# Mutating a nanobody against a sulfur carrier protein

How does a binder grip a small protein whose surface mixes greasy side chains with charged ones and trails off into a glycine-tipped tail? Nonpolar groups favor burial, but any polar group buried beside them needs a partner to replace the water it loses. That was the problem posed by the molybdopterin synthase sulfur carrier subunit from Bacteroidota. All structures and binding effects here were computed rather than measured, so they may be mistaken.

Target sequence: MEIKYFGEIAEKTNKTNESISMEKQSLFELISYLENEYNILTKDIQIAVNHNLVSKDIDISFEDKDEVAILSPFAGG

Starting nanobody: QVQLQESGGGLVQAGGSLRLSCAASGSISGFLRMDWDRQAPGKQRELVATIASDGDTYYADSVKGRFTISRDNAKNTVYLQMNSLKPEDTAVYYCNALEFTPDDDLVSYWGQGTQVTVSS

Backbone model:
Amino acid sequence: MEIKYFGEIAEKTNKTNESISMEKQSLFELISYLENEYNILTKDIQIAVNHNLVSKDIDISFEDKDEVAILSPFAGG
Amino acid sequence: QVQLQESGGGLVQAGGSLRLSCAASGSISGFLRMDWDRQAPGKQRELVATIASDGDTYYADSVKGRFTISRDNAKNTVYLQMNSLKPEDTAVYYCNALEFTPDDDLVSYWGQGTQVTVSS
């Protein structure tokens, strides 16, 4: 799956995008990946799937063609 | 490109109230989120309040309980109700909107700002 990083998140990851392979393509696995790889906490991000913000409290499965974006909730321009 | 125009600023005594408006030149229903930011002279711009497309809101600790962000999609307008104003709230207030382009880029739009001055 491909992940896009915006604003402060792109600075923390030192990249604008990343292709990753997970056994489960799910929101909770993505959240765990971000915490483990970059020390990015759930409270410090917003997550958009196909240009819509999603709840971080409900797990969802991703399709391979889903567009996933990680945003900072405090990122002004 | 969408244009944003703030209004409703002015001079008010401490303890008073103001309501800011941010009118968009197009539909706001497709924006990922809209923010109010503020900047006092010689200080960094700070986020004040956010309303996301799903209706969730966020407030800076310094304004929590005093300020309320809301939106009216039919009028393409976002509001900031400011109550119990303090001299520390004196700043230029900016409206900001965030949306995805068709090419999956994230873009933001900024208004020109409206001055809020709170006298003691």

Numbering runs sequentially along each chain, without an antibody scheme. A script chose the mutations, all in the nanobody's binding loops (CDRs). Each candidate was compared with the parent sequence, the best design up to then, and replaced it only by improving on it.

## R33G and D104N

The first candidate removed charges from CDR1 and CDR3. The starting nanobody had no reliable placement on the target, so neither residue had known partners. Predicted affinity fell, and with the candidate also unplaced, no contact could explain why.

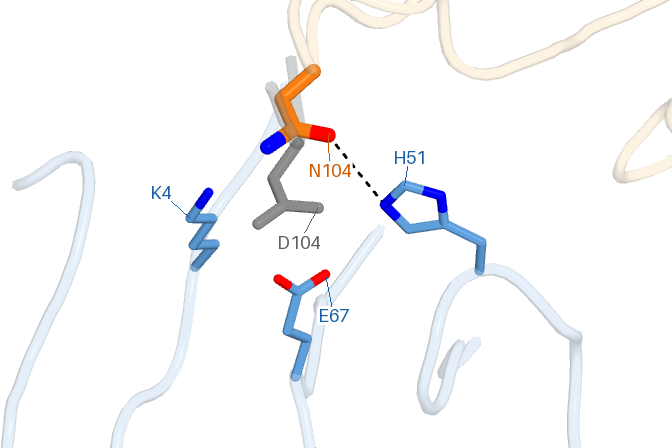
D104N near target K4, H51 and E67, with the old side chain gray, the new one orange and target residues blue. These views use one predicted model apiece and draw its polar contacts as dashes; the text counts only contacts that most of the models share.

## L106Y

A CDR3 leucine with no established contacts became a larger, aromatic tyrosine. The model rated this candidate less likely to bind and still found no convincing pose.

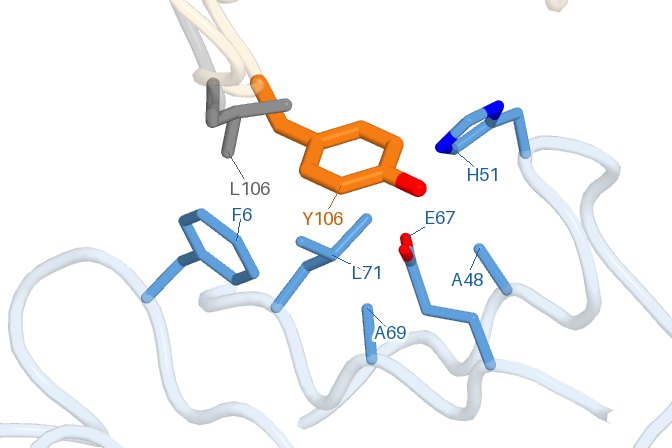
L106Y with target F6, A48, H51, E67, A69 and L71.

## Y58H, F100W and D104R

This candidate put histidine in CDR2 and, in CDR3, enlarged a ring and reversed a charge. The old residues' partners were unknown. Computed binding went down, and the interface stayed unresolved.

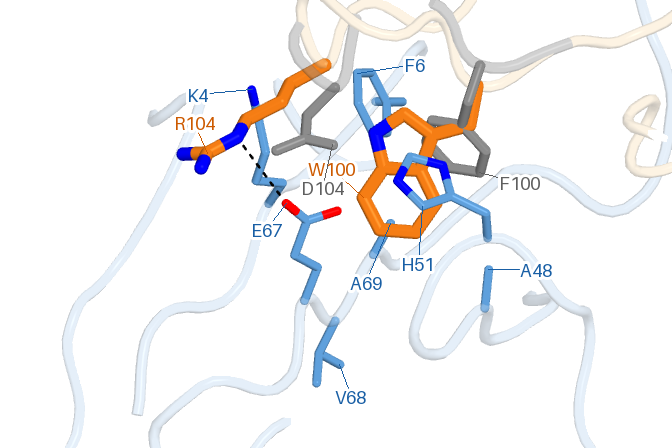
F100W and D104R with target residues including K4, F6, H51 and E67.

## L32N, T101A and S108N

Asparagines entered CDR1 and CDR3, and a CDR3 threonine lost its hydroxyl, all at positions without assigned contacts. Predicted affinity dropped. No dependable pose emerged to suggest a cause.

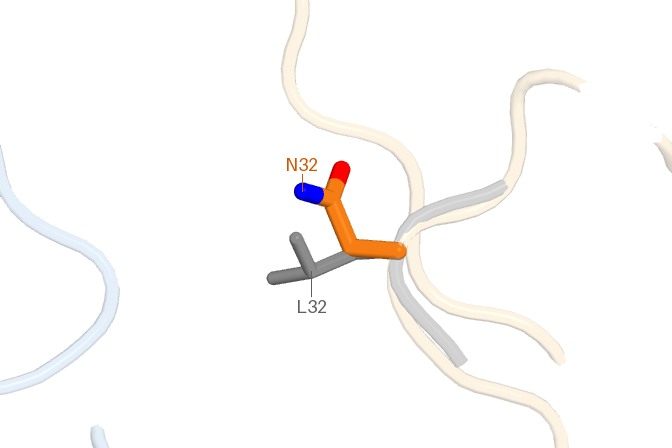
L32N, with the old binder overlaid on the new pose and no target residue near enough to draw.

## D35Y and F100Y

Tyrosines replaced a CDR1 aspartate and a CDR3 phenylalanine, neither yet placed against the target. The result was less likely to bind, by the model, and its position remained uncertain.

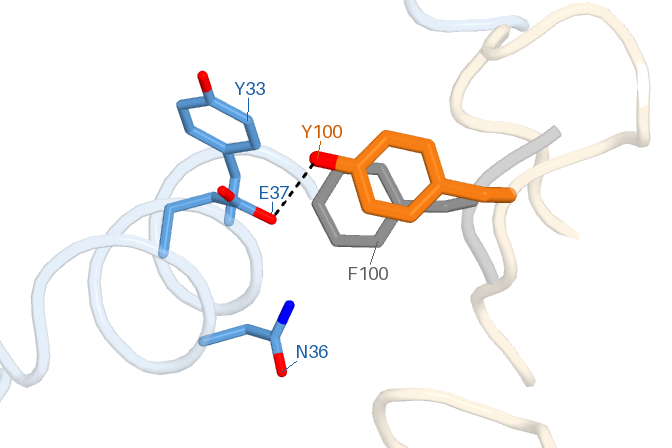
F100Y with target Y33, N36 and E37, the old binder overlaid on the new pose.

## Y58H and T101I

The CDR2 histidine returned, this time with a greasier residue in CDR3. Again the old side chains had no known partners. Computed binding declined, with no trustworthy structure to interpret.

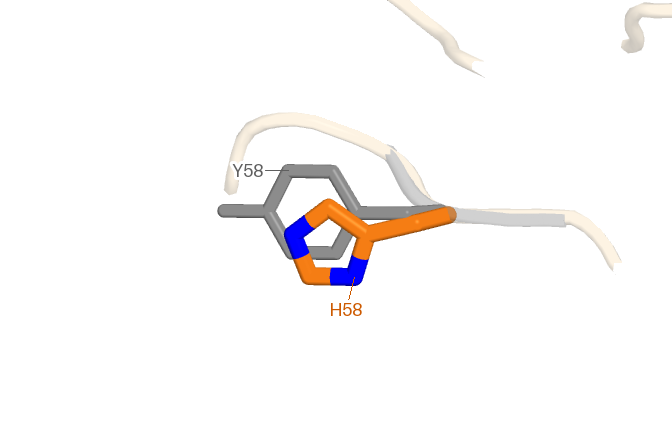
Y58H, with the old binder overlaid on the new pose and no target residue within drawing range.

## D54N and F100W

A CDR2 aspartate became its neutral amide and the CDR3 phenylalanine became tryptophan, both still without defined contacts. Predicted affinity rose, making this the new parent sequence.

A credible pose appeared. W100 lay against target F6, H51 and A69 and hydrogen-bonded to the H51 backbone, while N54 grazed target L53. Burying the large ring or shedding a charge could have helped, but the effects were not separated.

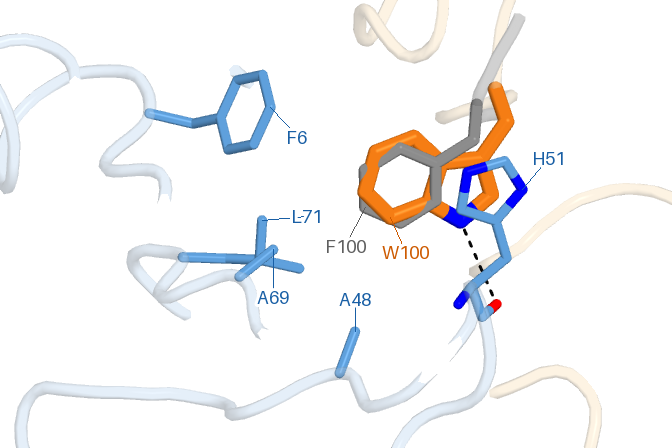
F100W with target F6, A48, H51, A69 and L71.

## Y58N and D104S

The binder's Y58 had rested on target F74. Its D104 had hydrogen-bonded to target H51, close to the like charge of E67. Computed binding held about level, so the parent sequence stayed.

N58 lost hold of the target, and W100 lost its backbone hydrogen bond. Meanwhile S104 met target K4, and the binder's L32 settled against target H51, N52 and L71. Gains and losses may have cancelled.

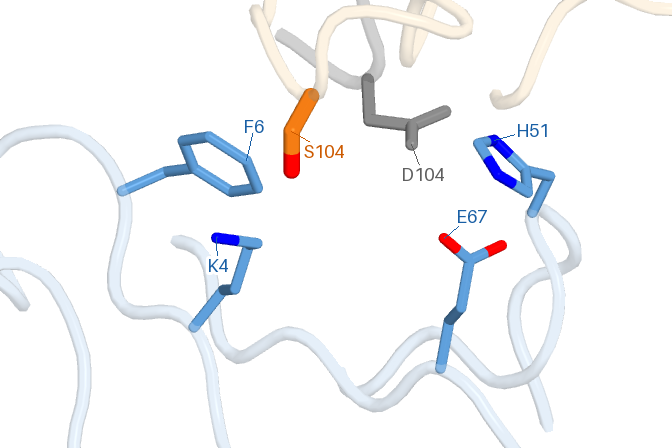
D104S with target K4, F6, H51 and E67.

## T50E and D105W

In CDR2, T50 had brushed target Q46 and P73, and in CDR3, D105 had brushed target F6. With larger residues at both positions, the candidate was less likely to bind, by the model. The pose became unreliable, perhaps from crowding or a poorly placed glutamate charge.

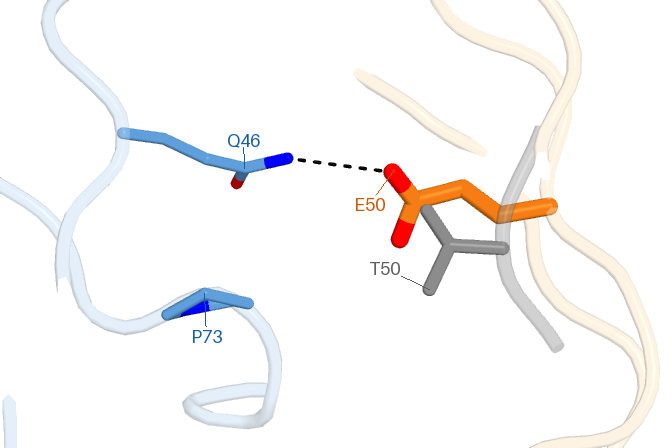
T50E with target Q46 and P73.

## N96Q and L106N

In CDR3, N96 had no lasting contact, whereas L106 leaned on target F6 and L71. Predicted affinity fell, and the model could no longer place the nanobody with confidence. A polar amide would plausibly suit that greasy patch poorly, though N96Q may have contributed.

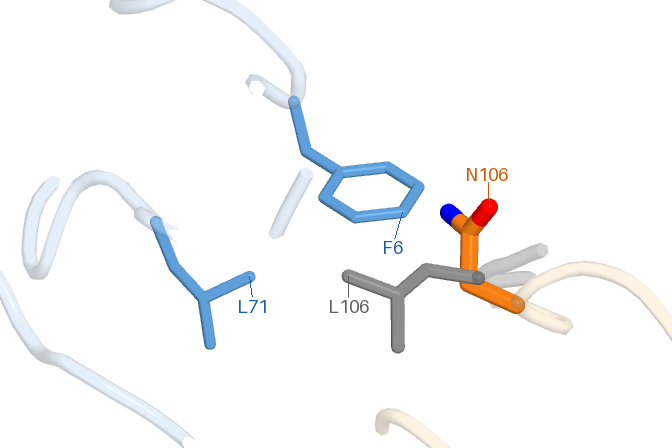
L106N with target F6 and L71, the variant overlaid on the earlier pose.

## T50N, Y58F and W100F

The binder's T50 had only skimmed target Q46 and P73, Y58 had touched target F74, and W100 had covered target F6, H51 and A69. Computed binding went up, and all three mutations were carried forward.

N50 hydrogen-bonded to target Q46 and the P73 backbone, and F58 spanned target P73 and F74. F100 gave up tryptophan's hydrogen bond but added target A48. The binder's R33 and A52 also closed on target L53. No mutation could be credited alone, but tryptophan was evidently dispensable.

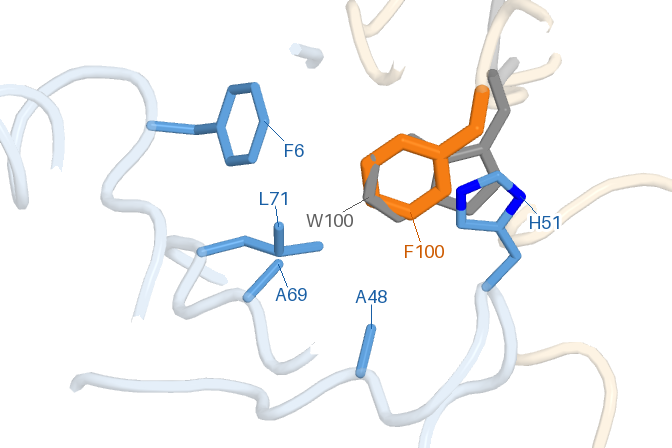
W100F with target F6, A48, H51, A69 and L71.

## S53N

This CDR2 serine had made only glancing contact with target N52 and L53. Asparagine made the nanobody more likely to bind, by the model, and joined the parent sequence.

N53 hydrogen-bonded to target N52 and to the backbone of target H51 and L53. Its amide reaches farther than a serine hydroxyl and can donate and accept through separate atoms, which probably suited this loop.

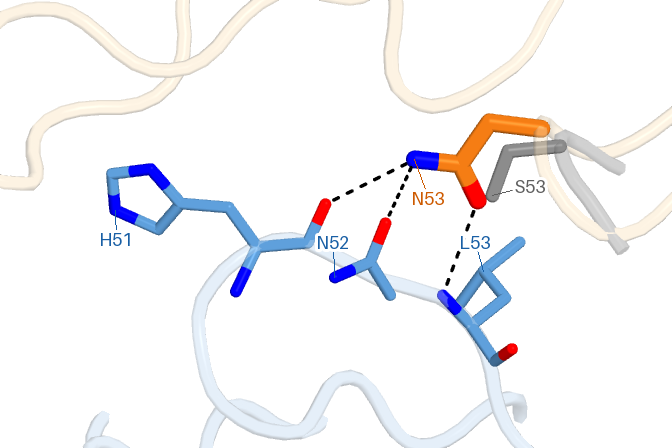
S53N with target H51, N52 and L53.

## N96D and D104G

The binder's N96 had grazed target G76 and G77. D104 had lain against target K4, bonding to it through the backbone, and had hydrogen-bonded to target H51 near E67. Predicted affinity was essentially unchanged, and neither mutation was kept.

D96 made no persistent contact, and G104 only brushed target K4, F6 and H51. Relief from repulsion with E67 may have offset the lost bonds.

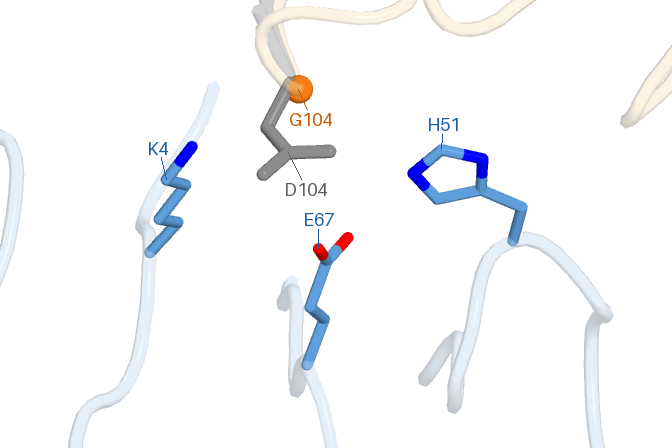
D104G with target K4, H51 and E67.

## N53F and N54K

Both CDR2 asparagines had hydrogen-bonded to the target's H51–L53 loop, with N54 also resting on L53. Computed binding went down. F53 found no stable partner, and K54 merely lay against target N52, so the lost hydrogen bonds were a likely cause.

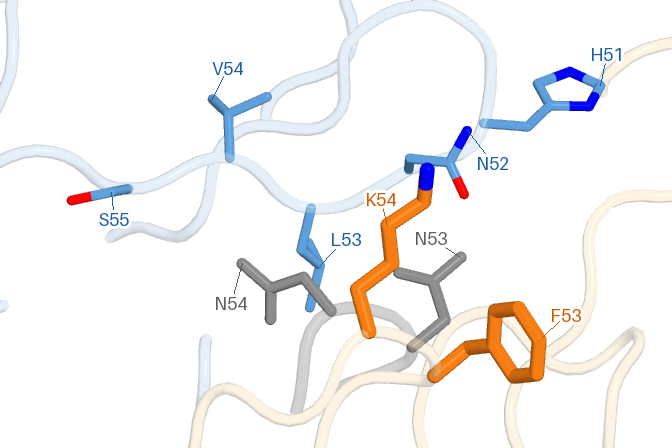
N53F and N54K with target H51 through S55.

## D56E and E99V

In CDR2, D56 had just reached target S55, while E99 in CDR3 had no regular contact. Predicted affinity rose sharply, and the pair entered the parent sequence.

The longer E56 rested against target S55, V99 still had no steady partner, and the binder's R33 let go of target P73. These contacts did not explain so large a gain.

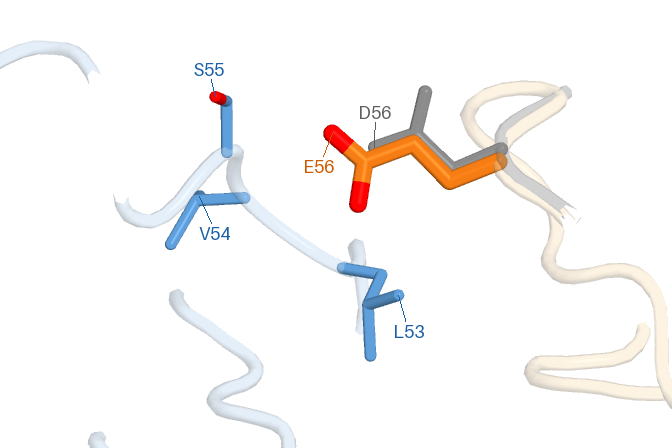
D56E with target L53, V54 and S55.

## D104S and S108N

The binder's D104 still engaged target K4 and H51 beside the negative E67, and S108 lay against target G77. This candidate was more likely to bind, by the model, and became the parent sequence.

S104 kept the K4 and H51 interactions and hydrogen-bonded to E67, plausibly turning a repulsion into an attraction. N108 bonded to the target's G76 backbone. The binder's R33 regained target P73 and moved a backbone hydrogen bond from target A75 to F74. D104S had brought no net gain alongside Y58N, so its value may depend on accompanying changes.

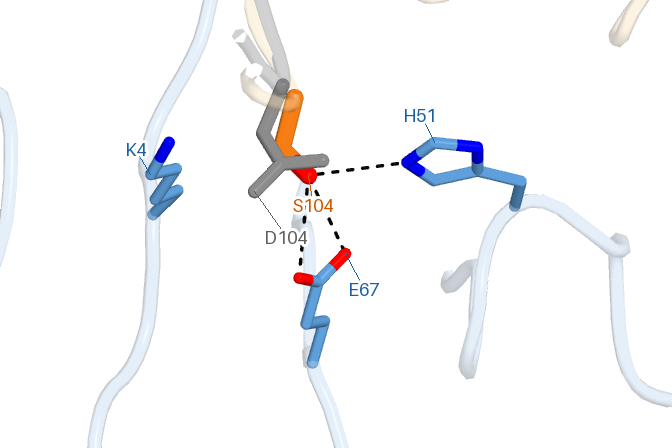
D104S with target K4, H51 and E67.

## T101A and L106Y

In CDR3, T101 had lightly touched target H51, and L106 had sat on target F6. Computed binding dropped steeply.

A101 lost contact, while Y106 spread over target F6, A48, A69 and L71. The pose shifted, and despite some new contacts, the binder's L32 left target L71, and R33 and N50 lost their bonds to the target's F74 and P73 backbone. Tyrosine may have wedged the interface out of register. It had also lowered predicted affinity on its own, although T101A could have contributed here.

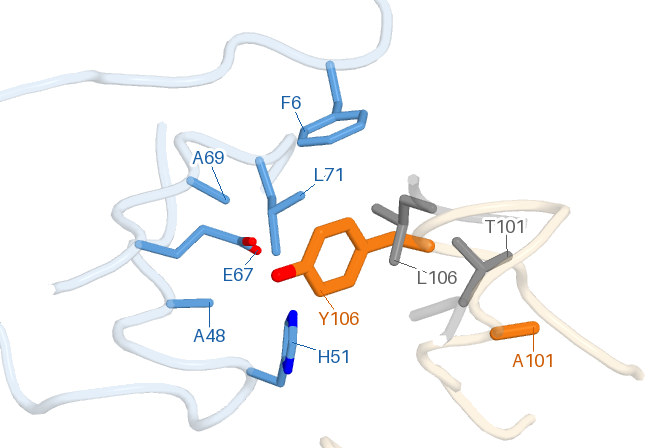
L106Y and T101A with target residues including F6, A48, H51, A69 and L71.

## N53S and N54D

These mutations restored the starting residues where asparagines had hydrogen-bonded to the target's H51–L53 loop. The nanobody became far less likely to bind, by the model.

S53 scarcely reached target L53, and D54 disengaged. Although L106 gained target L71, the binder's L32, A52 and F58 lost target L71, L53 and P73, respectively. Aspartate's side chain cannot normally donate a hydrogen bond, which may have compounded the loss of N53.

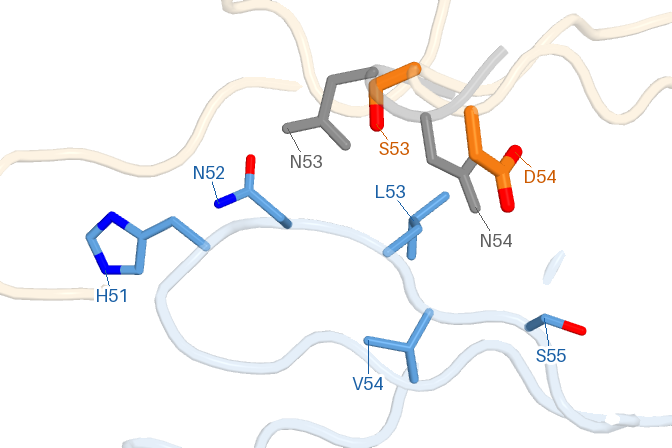
N53S and N54D with target H51 through S55.

## L32F, R33P and L98A

In CDR1, L32 had nestled against target N52, L53 and L71. R33 had touched target P73 and hydrogen-bonded to target Q46 and the S72 and F74 backbone. L98 in CDR3 had skimmed target L71, G76 and G77. Predicted affinity plunged, and no reliable pose survived. Proline cannot supply arginine's hydrogen bonds, a plausible cause, though the other mutations were not tested separately.

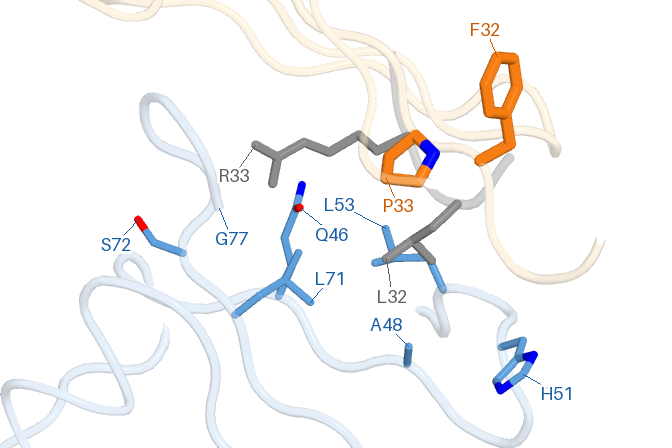
R33P and L32F with target residues including Q46, L53, L71 and S72, the variant overlaid on the earlier pose.

## What this target wants

The best design carried T50N, S53N, D54N, D56E, Y58F, E99V, D104S and S108N. Its predicted affinity was far above the start's, and its modelled interface was confident.

Final nanobody: QVQLQESGGGLVQAGGSLRLSCAASGSISGFLRMDWDRQAPGKQRELVANIANNGETFYADSVKGRFTISRDNAKNTVYLQMNSLKPEDTAVYYCNALVFTPDSDLVNYWGQGTQVTVSS

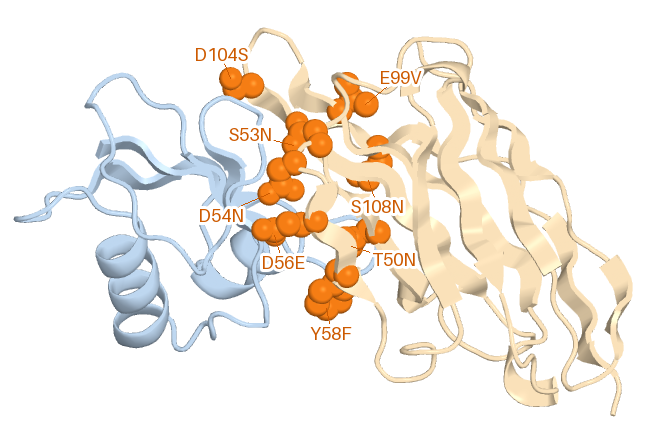
The final complex, with the target pale blue, the binder pale orange and the mutated side chains as orange spheres.

The predictions favored nonpolar side chains over the target's strands: binder F100 against target F6, A48, H51 and A69, with binder L106 on F6 and L32 on L71. Binder F58 and the framework's L47 covered target F74 in the tail.

Along the target's loops, they favored side chains able to hydrogen-bond to backbone. Binder N53 and N54 held the H51–L53 stretch, while R33, N50 and N108 held the tail. Binder position 104 appeared to suit a small, neutral hydroxyl among target K4, H51 and E67. E56 and V99 were favored together, for unclear reasons.

The predictions argued against tyrosine at binder position 106. With less certainty, since the mutations came in groups, they also discouraged asparagine there, glutamate at 50, charge at 54, and giving up R33 or N53.